# Side-chain swaps in a minibinder against an HTH deoR-type domain-containing protein

The binder covers a patch of strands and loops, edged by a helix, on an HTH deoR-type domain-containing protein from Pseudomonadota. Valines and glycines give this surface small nonpolar side chains and accessible backbone, with charged residues nearby. All structures and binding effects described here are computed, and none is measured.

Target sequence: MRRADRLFQLMLLLQEGRVLTARQIADALEVSPRTVYRDIGDLVGSGIPIDGEAGVGYLLRDGYRLPPLMFTREELVALGLGA

Starting binder sequence: SRLLEEKLRQAERALRRIRRERRRGEEIDLQYYIKKIHKIMFDISDEYADDPHFRRLRRAFLDLLDIPDPSPADVRRVLEIAVESLRRMIEEEQ

The two are predicted to dock like this:
Amino acid sequence: MRRADRLFQLMLLLQEGRVLTARQIADALEVSPRTVYRDIGDLVGSGIPIDGEAGVGYLLRDGYRLPPLMFTREELVALGLGA
Amino acid sequence: SRLLEEKLRQAERALRRIRRERRRGEEIDLQYYIKKIHKIMFDISDEYADDPHFRRLRRAFLDLLDIPDPSPADVRRVLEIAVESLRRMIEEEQ
């Protein structure tokens, strides 16, 4: 899976509003926990409001929304996740 | 500390609420309580990461997250651990 597609899927998982462990995220995306830690760090570094850490689980802060639907997945990555 | 006392009050309120909801046979939003526990832990985790009472609470919470279909009793049990752990942490600071 391409990195951009994986990061988008990770955000969709967190957008459900449930506390998820690194292992649960890793299983859902079929990647290692190490990849999850890196991906979470990339999202946080890009300004995505994820609360938590490996030892307590991750939660996307209430009220956060994905950018408007007028952007393609490629454009979203260029603007927020990959820049 | 004032932070721990604030978190203890939050945990105690949540525990009283889930006990009341169970007693009245109400439908219980388990994710609401899981998020409450998560926030309590997250807010103090940097300062108390190595505290043995915090570590006990953390293990109980992570075990709860691994239950595929948790019950209100599972969540209530972790709330009870949260209250006890926070009380012990406050007592040991004094």

The 94-residue binder meets the target through helices 2 and 3. On helix 2, H38 rests against target V19, D51 and V56, flanked by I34, K35, M41 and F42. On helix 3, R58, F61, L62 and L65 together cover target V19, T21, G55 and V56. Each design below is made from the baseline, the best design up to that point, and compared with it. Residues belong to the binder unless assigned to the target.

## Design 1: S45→Q, R58→K and L65→Y

Following S45→Q, R58→K and L65→Y, predicted binding is greatly reduced. In the baseline, S45 hydrogen-bonds to target E53, R58 lies against target G55, and L65 contacts target V19 and T21. Tyrosine may be too bulky for the leucine's site, but the variant cannot be placed reliably and no swap can be singled out.

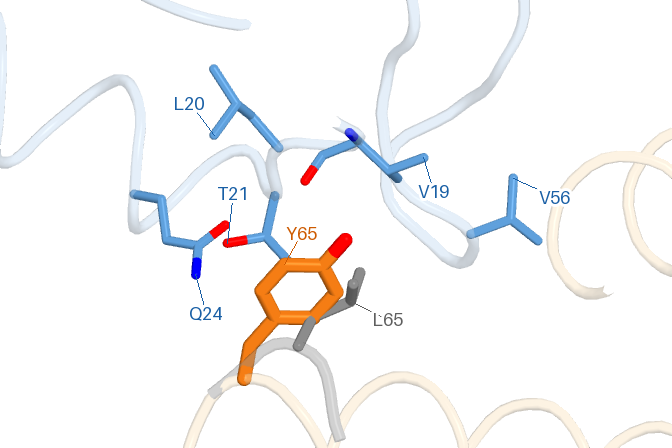
L65→Y laid onto the earlier pose, with the old side chain gray, the new one orange, and target residues including V19, T21 and Q24 blue. Throughout, dashed lines are the polar contacts of just the one model drawn; the text goes by what most predictions agree on, which may be fewer bonds.

## Design 2: Q31→W, R58→N and L65→T

The predicted effect of Q31→W, R58→N and L65→T is much weaker binding. Q31 only grazes target R18 and V19, while the other swaps shorten helix 3 side chains that rest on the target. Lost packing is a plausible cause, although the new binding arrangement is uncertain.

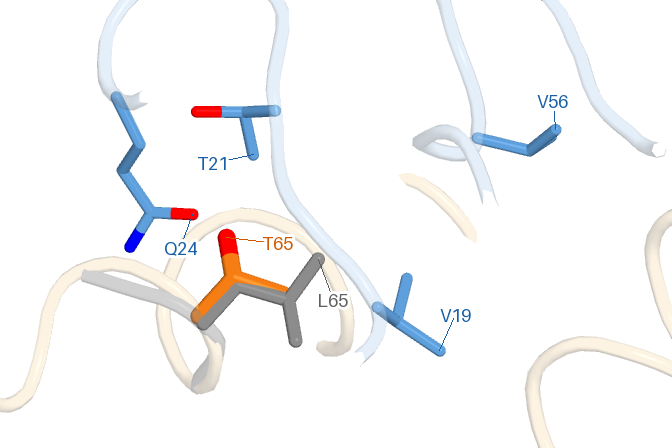
L65→T laid onto the earlier pose, beside target V19, T21, Q24 and V56.

## Design 3: H38→F

The main point about H38→F is that it is predicted to weaken this baseline's interaction with the target. Phenylalanine keeps a ring but cannot make the histidine side chain's hydrogen bond to the backbone of target G57. That bond may matter in this setting, though no dependable pose shows where the new ring sits.

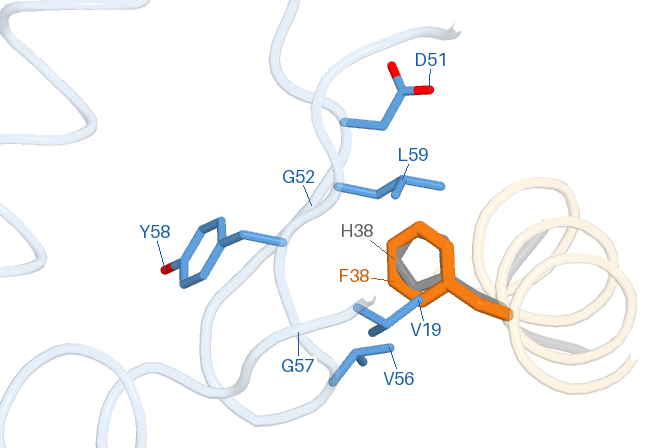
H38→F among target V19, D51, V56, G57 and L59.

## Design 4: I34→M, L62→F and L65→I

Relative to the baseline, I34→M, L62→F and L65→I are expected to be very detrimental to binding. I34 and L65 originally touch target V19, and L62 covers target G55 and V56. The variant finds no clear docking position. All three replacements are hydrophobic, which suggests that shape matters at one or more of these sites.

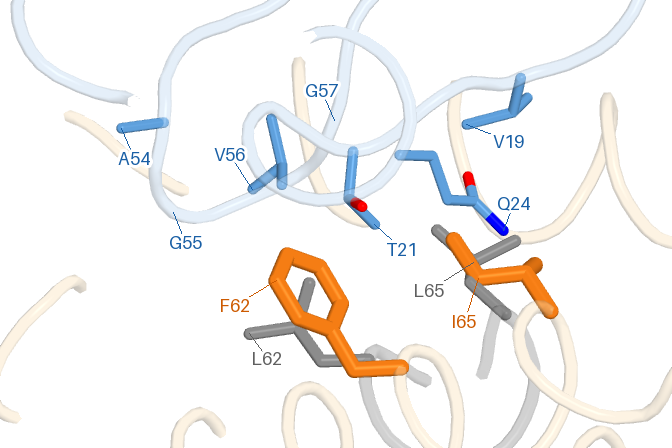
L62→F and L65→I near target V19, T21, G55 and V56.

## Design 5: K35→D, D46→Y and D66→S

After K35→D, D46→Y and D66→S, computed binding falls sharply. In the baseline, K35 hydrogen-bonds to the backbone of target G17 and leans on target L59, D46 sits near the like-charged target E53, and D66 skims target Q24. Any relief of repulsion at position 46 appears outweighed, but the new contacts are unresolved. The starting binder remains the baseline.

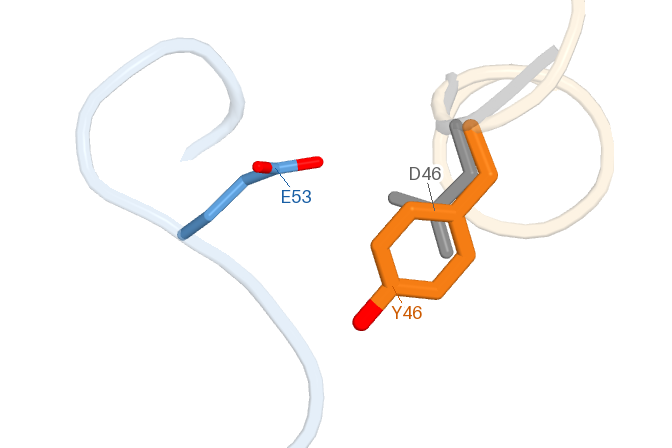
D46→Y laid onto the earlier pose, beside target E53.

## Design 6: K39→R

The expected effect of K39→R is stronger binding. On helix 2, the lysine has no lasting partner, whereas arginine forms a salt bridge with target D51. Its longer reach and broad charged group probably allow this pairing, which seems to outweigh the nearby positive charge of target R61. The swap is carried forward.

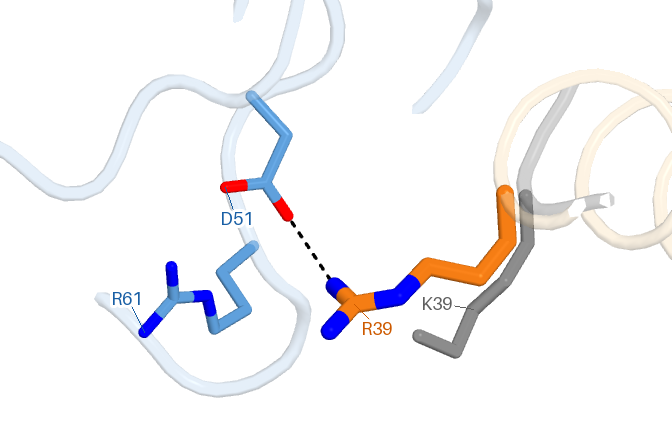
K39→R with target D51 and R61.

## Design 7: R55→K

R55→K is predicted to leave the interaction essentially alone. Neither residue makes a persistent target contact from this helix 3 position, and the positive charge is conserved. The baseline keeps R55.

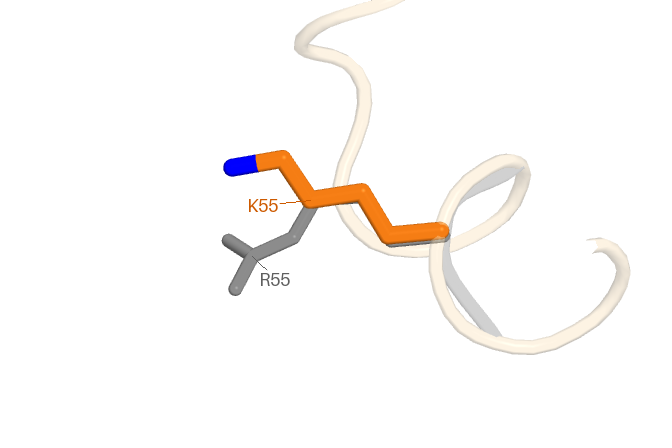
R55→K, with no target residue close enough to be drawn.

## Design 8: F42→L

F42→L is predicted to be beneficial for binding, relative to the baseline. Phenylalanine contacts target D51 and G52, and leucine keeps both while adding target E53 and V56. The smaller, branched side chain may fit these strand residues more closely. Elsewhere, L62 gains packing against target V56, while H38 loses it with target D51 and R58 with target G55. This design becomes the baseline.

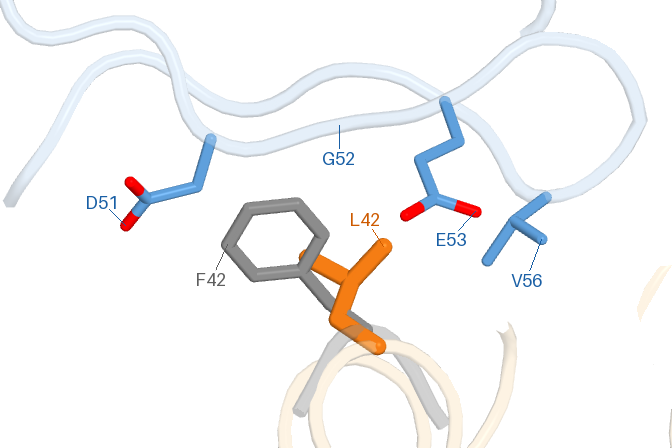
F42→L against target D51, G52, E53 and V56.

## Design 9: R39→N, M41→F and L42→R

Following R39→N, M41→F and L42→R, modelled binding is greatly reduced. The swaps remove the salt bridge to target D51, put a rigid ring where methionine meets target V56, and introduce a charge at the leucine's packing site. Any of these could be costly, and there is no trustworthy pose to distinguish them.

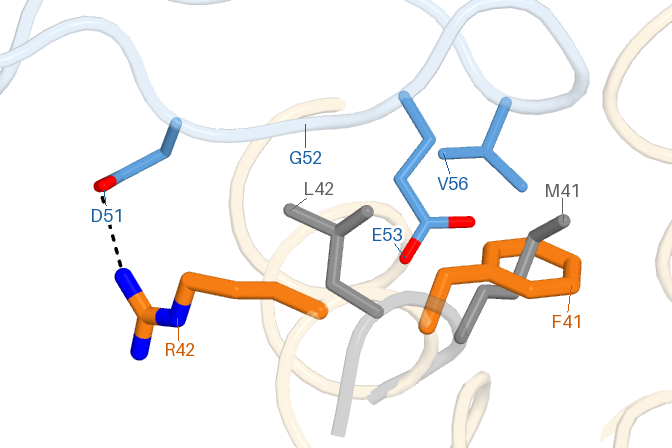
L42→R and M41→F near target D51, G52, E53 and V56.

## Design 10: S45→K

The predicted effect of S45→K is weaker binding. Serine's hydrogen bond to target E53 gives way to a salt bridge and packing with the same residue. R58 regains target G55, but L42 loses its contact with target E53. The long lysine may displace the leucine there, so an added charge pair need not be a net gain.

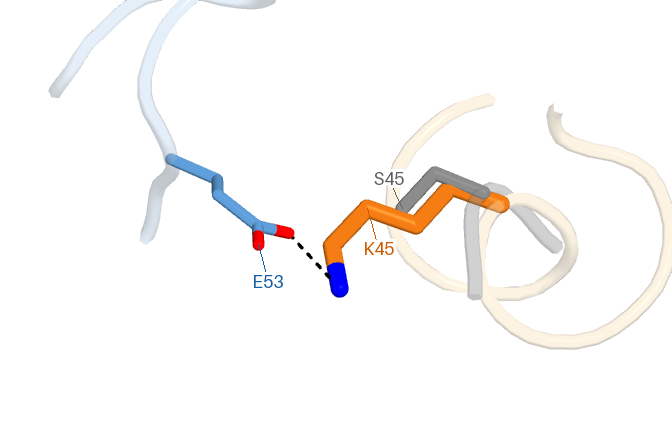
S45→K beside target E53.

## Design 11: R58→Q

The finding for R58→Q is that it leaves predicted binding about the same. Arginine now only brushes target G55 and V56, whereas glutamine rests on target G55 and hydrogen-bonds to its backbone. L62 loses its packing against target V56, which may cancel the gain. The swap is not kept.

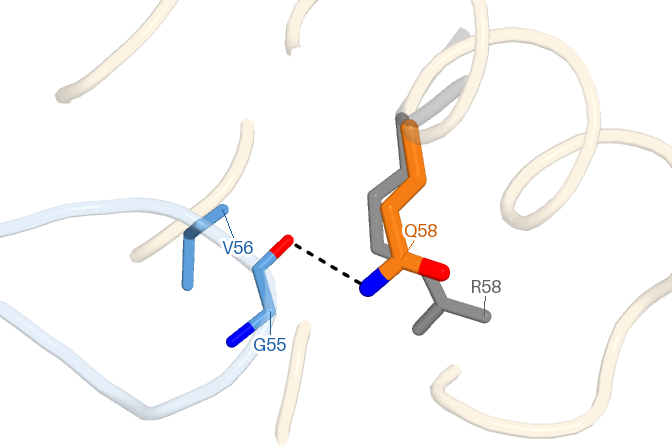
R58→Q beside target G55 and V56.

## Design 12: K35→S

Compared with the baseline, K35→S is expected to be detrimental to binding. The lysine bonds to the backbone of target G17, lies along target L59 and, in this baseline, forms a salt bridge with target D62. Serine scarcely reaches target L59, and is presumably too short to replace these interactions, besides lacking the charge.

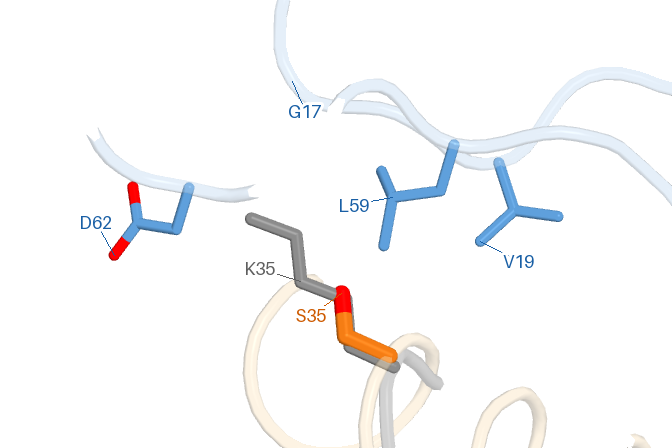
K35→S with target G17, V19, L59 and D62.

## Design 13: H38→F, R39→I and S45→Q

With H38→F, R39→I and S45→Q, predicted binding drops steeply. F38 spreads onto target D51, Y58 and L59, but the hydrogen bonds to target G57 and E53 disappear, as does the salt bridge to target D51. I34 and M41 also lose their packing. Broader ring contact apparently cannot offset these combined losses.

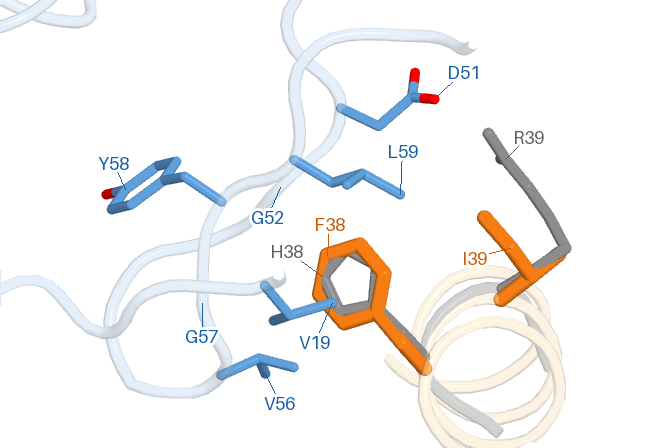
H38→F and R39→I among target V19, D51, V56, Y58 and L59.

## Design 14: R19→E, Q31→N and H38→F

The expected effect of R19→E, Q31→N and H38→F is stronger binding. Position 19, on helix 1, has no stable target contact before or after. N31 keeps the packing against target R18 and gains a hydrogen bond to the backbone of target G17, while K35 loses its own. F38 trades the bond to target G57 for contact with target Y58 and L59, and I34 and M41 again lose packing.

All three swaps enter the baseline. Because H38→F alone is unfavorable in the starting binder, its value seems to depend on its surroundings, and no single swap can be credited.

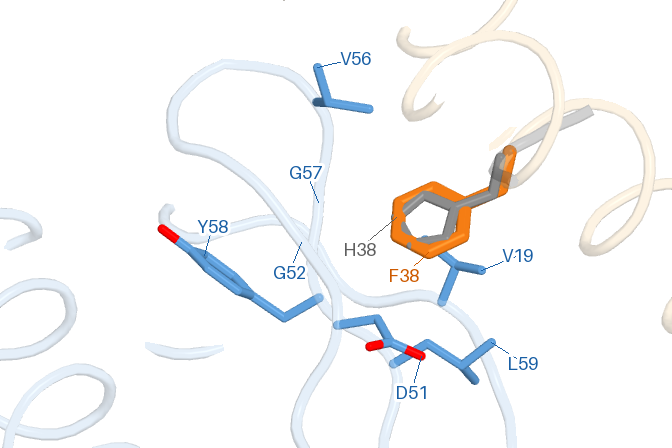
H38→F against target V19, V56, G57, Y58 and L59.

## Design 15: R39→F, L42→F and D69→G

Together, R39→F, L42→F and D69→G are predicted to weaken the interaction severely. Position 39 gives up its salt bridge to target D51, and position 42 reverts to the ring that earlier covered less of the target. D69, in a loop, has no regular partner, though glycine could loosen the chain. The modelled complex is too uncertain to separate these explanations.

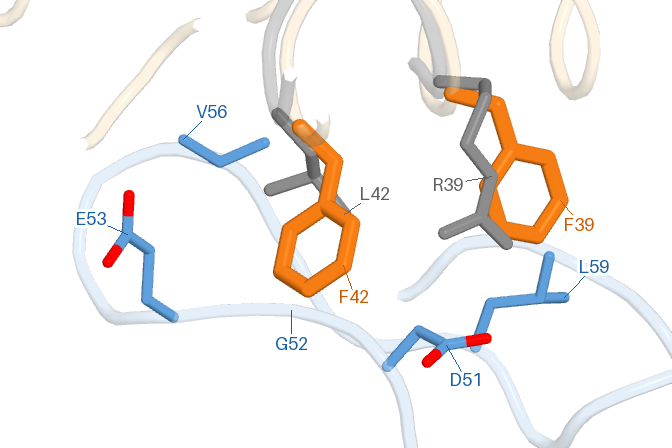
L42→F and R39→F near target D51, G52, E53, V56 and L59.

## Design 16: R58→Q

Against the present baseline, R58→Q is predicted to be neutral for binding. Glutamine again replaces a glancing contact with a hydrogen bond to the backbone of target G55, while F38 gains target G52 and M41 regains target V56. These added contacts do not explain the unchanged result, and the baseline stands.

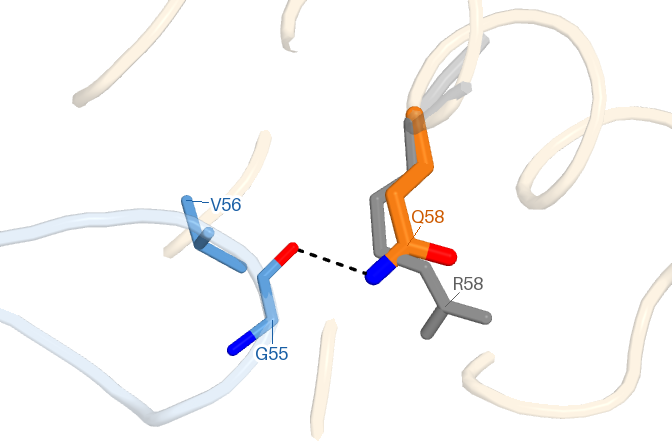
R58→Q with target G55 and V56.

## Design 17: R39→Y, M41→V and R58→Q

Following R39→Y, M41→V and R58→Q, predicted binding is enhanced. Y39 replaces the salt bridge to target D51 with a hydrogen bond and lies against target D51 and L59. V41 settles on target V56, which methionine hardly touches, and Q58 bonds to the backbone of target G55. F38 gains target G52 and L62 gains target G55, while L42 loses target V56 and F61 loses target V19.

Since R58→Q alone is neutral, the improvement probably involves position 39, position 41 or both. All three swaps are carried forward.

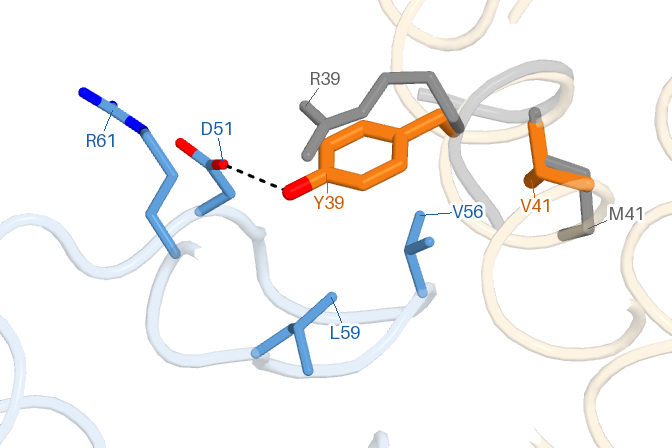
R39→Y and M41→V with target D51, V56, L59 and R61.

## Design 18: K35→E

The predicted effect of K35→E is much weaker binding. The lysine lies on target L59 and pairs with target D62. Glutamate would turn that attraction into repulsion, a reasonable explanation even though the variant has no well-defined placement.

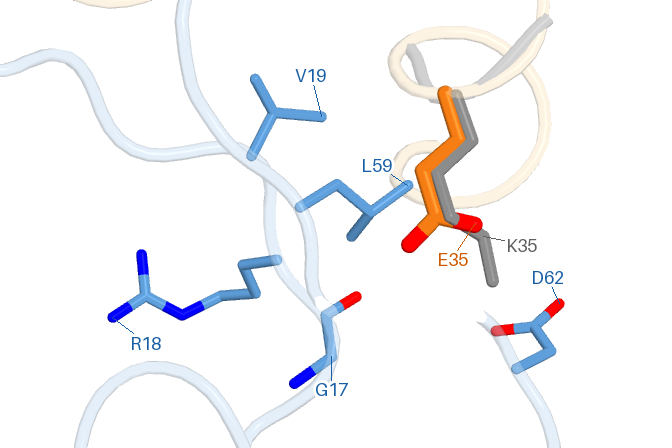
K35→E laid onto the earlier pose, near target G17, L59 and D62.

## Design 19: K35→M

The key point about K35→M is that it greatly weakens the computed interaction. Methionine preserves the contact with target L59 but loses the salt bridge to target D62. Together with the serine and acidic variants, this suggests that a long side chain is not enough here without a positive charge. K35 is retained.

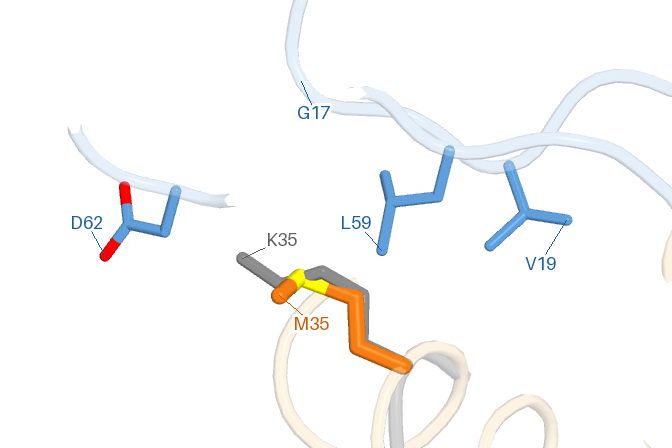
K35→M with target G17, V19, L59 and D62.

## The final design

Design 17 is the best overall, with far stronger predicted binding than the starting binder and a confidently modelled interface. Relative to the start, it carries R19→E, Q31→N, H38→F, K39→Y, M41→V, F42→L and R58→Q.

Final binder sequence: SRLLEEKLRQAERALRRIERERRRGEEIDLNYYIKKIFYIVLDISDEYADDPHFRRLQRAFLDLLDIPDPSPADVRRVLEIAVESLRRMIEEEQ

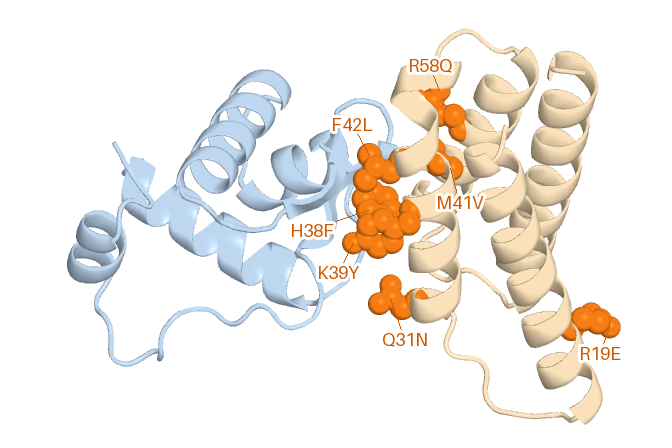
The whole final complex, with the target pale blue, the binder pale orange and the side chains that differ from the start as orange spheres.

## What the target wants from a binder

The predictions favor a helix 2 with a nonpolar center and polar partners around it. The center is F38, spanning target V19 and the stretch from target V56 to L59, with valine at 41 and leucine rather than phenylalanine at 42. F38 is favored only in combination, in designs that also carry E19 and N31, the latter bonding to the backbone of target G17. The clearest preference is lysine at 35, facing target D62. Position 39 does best with a side chain that bonds to target D51, such as arginine or tyrosine, and position 45 with a small serine beside target E53.

On helix 3, the favored designs keep leucines at 62 and 65 over target G55, V56, V19 and T21. Position 58 accepts arginine or glutamine, and D66 pairs with target R23 in the final model.

The predictions argue against removing or reversing the charge at 35 and against lengthening the side chain at 45. On the less direct evidence of combined swaps, they also disfavor replacing the helix 3 leucines at 62 and 65, placing arginine at 42, or leaving target D51 without a polar partner at 39.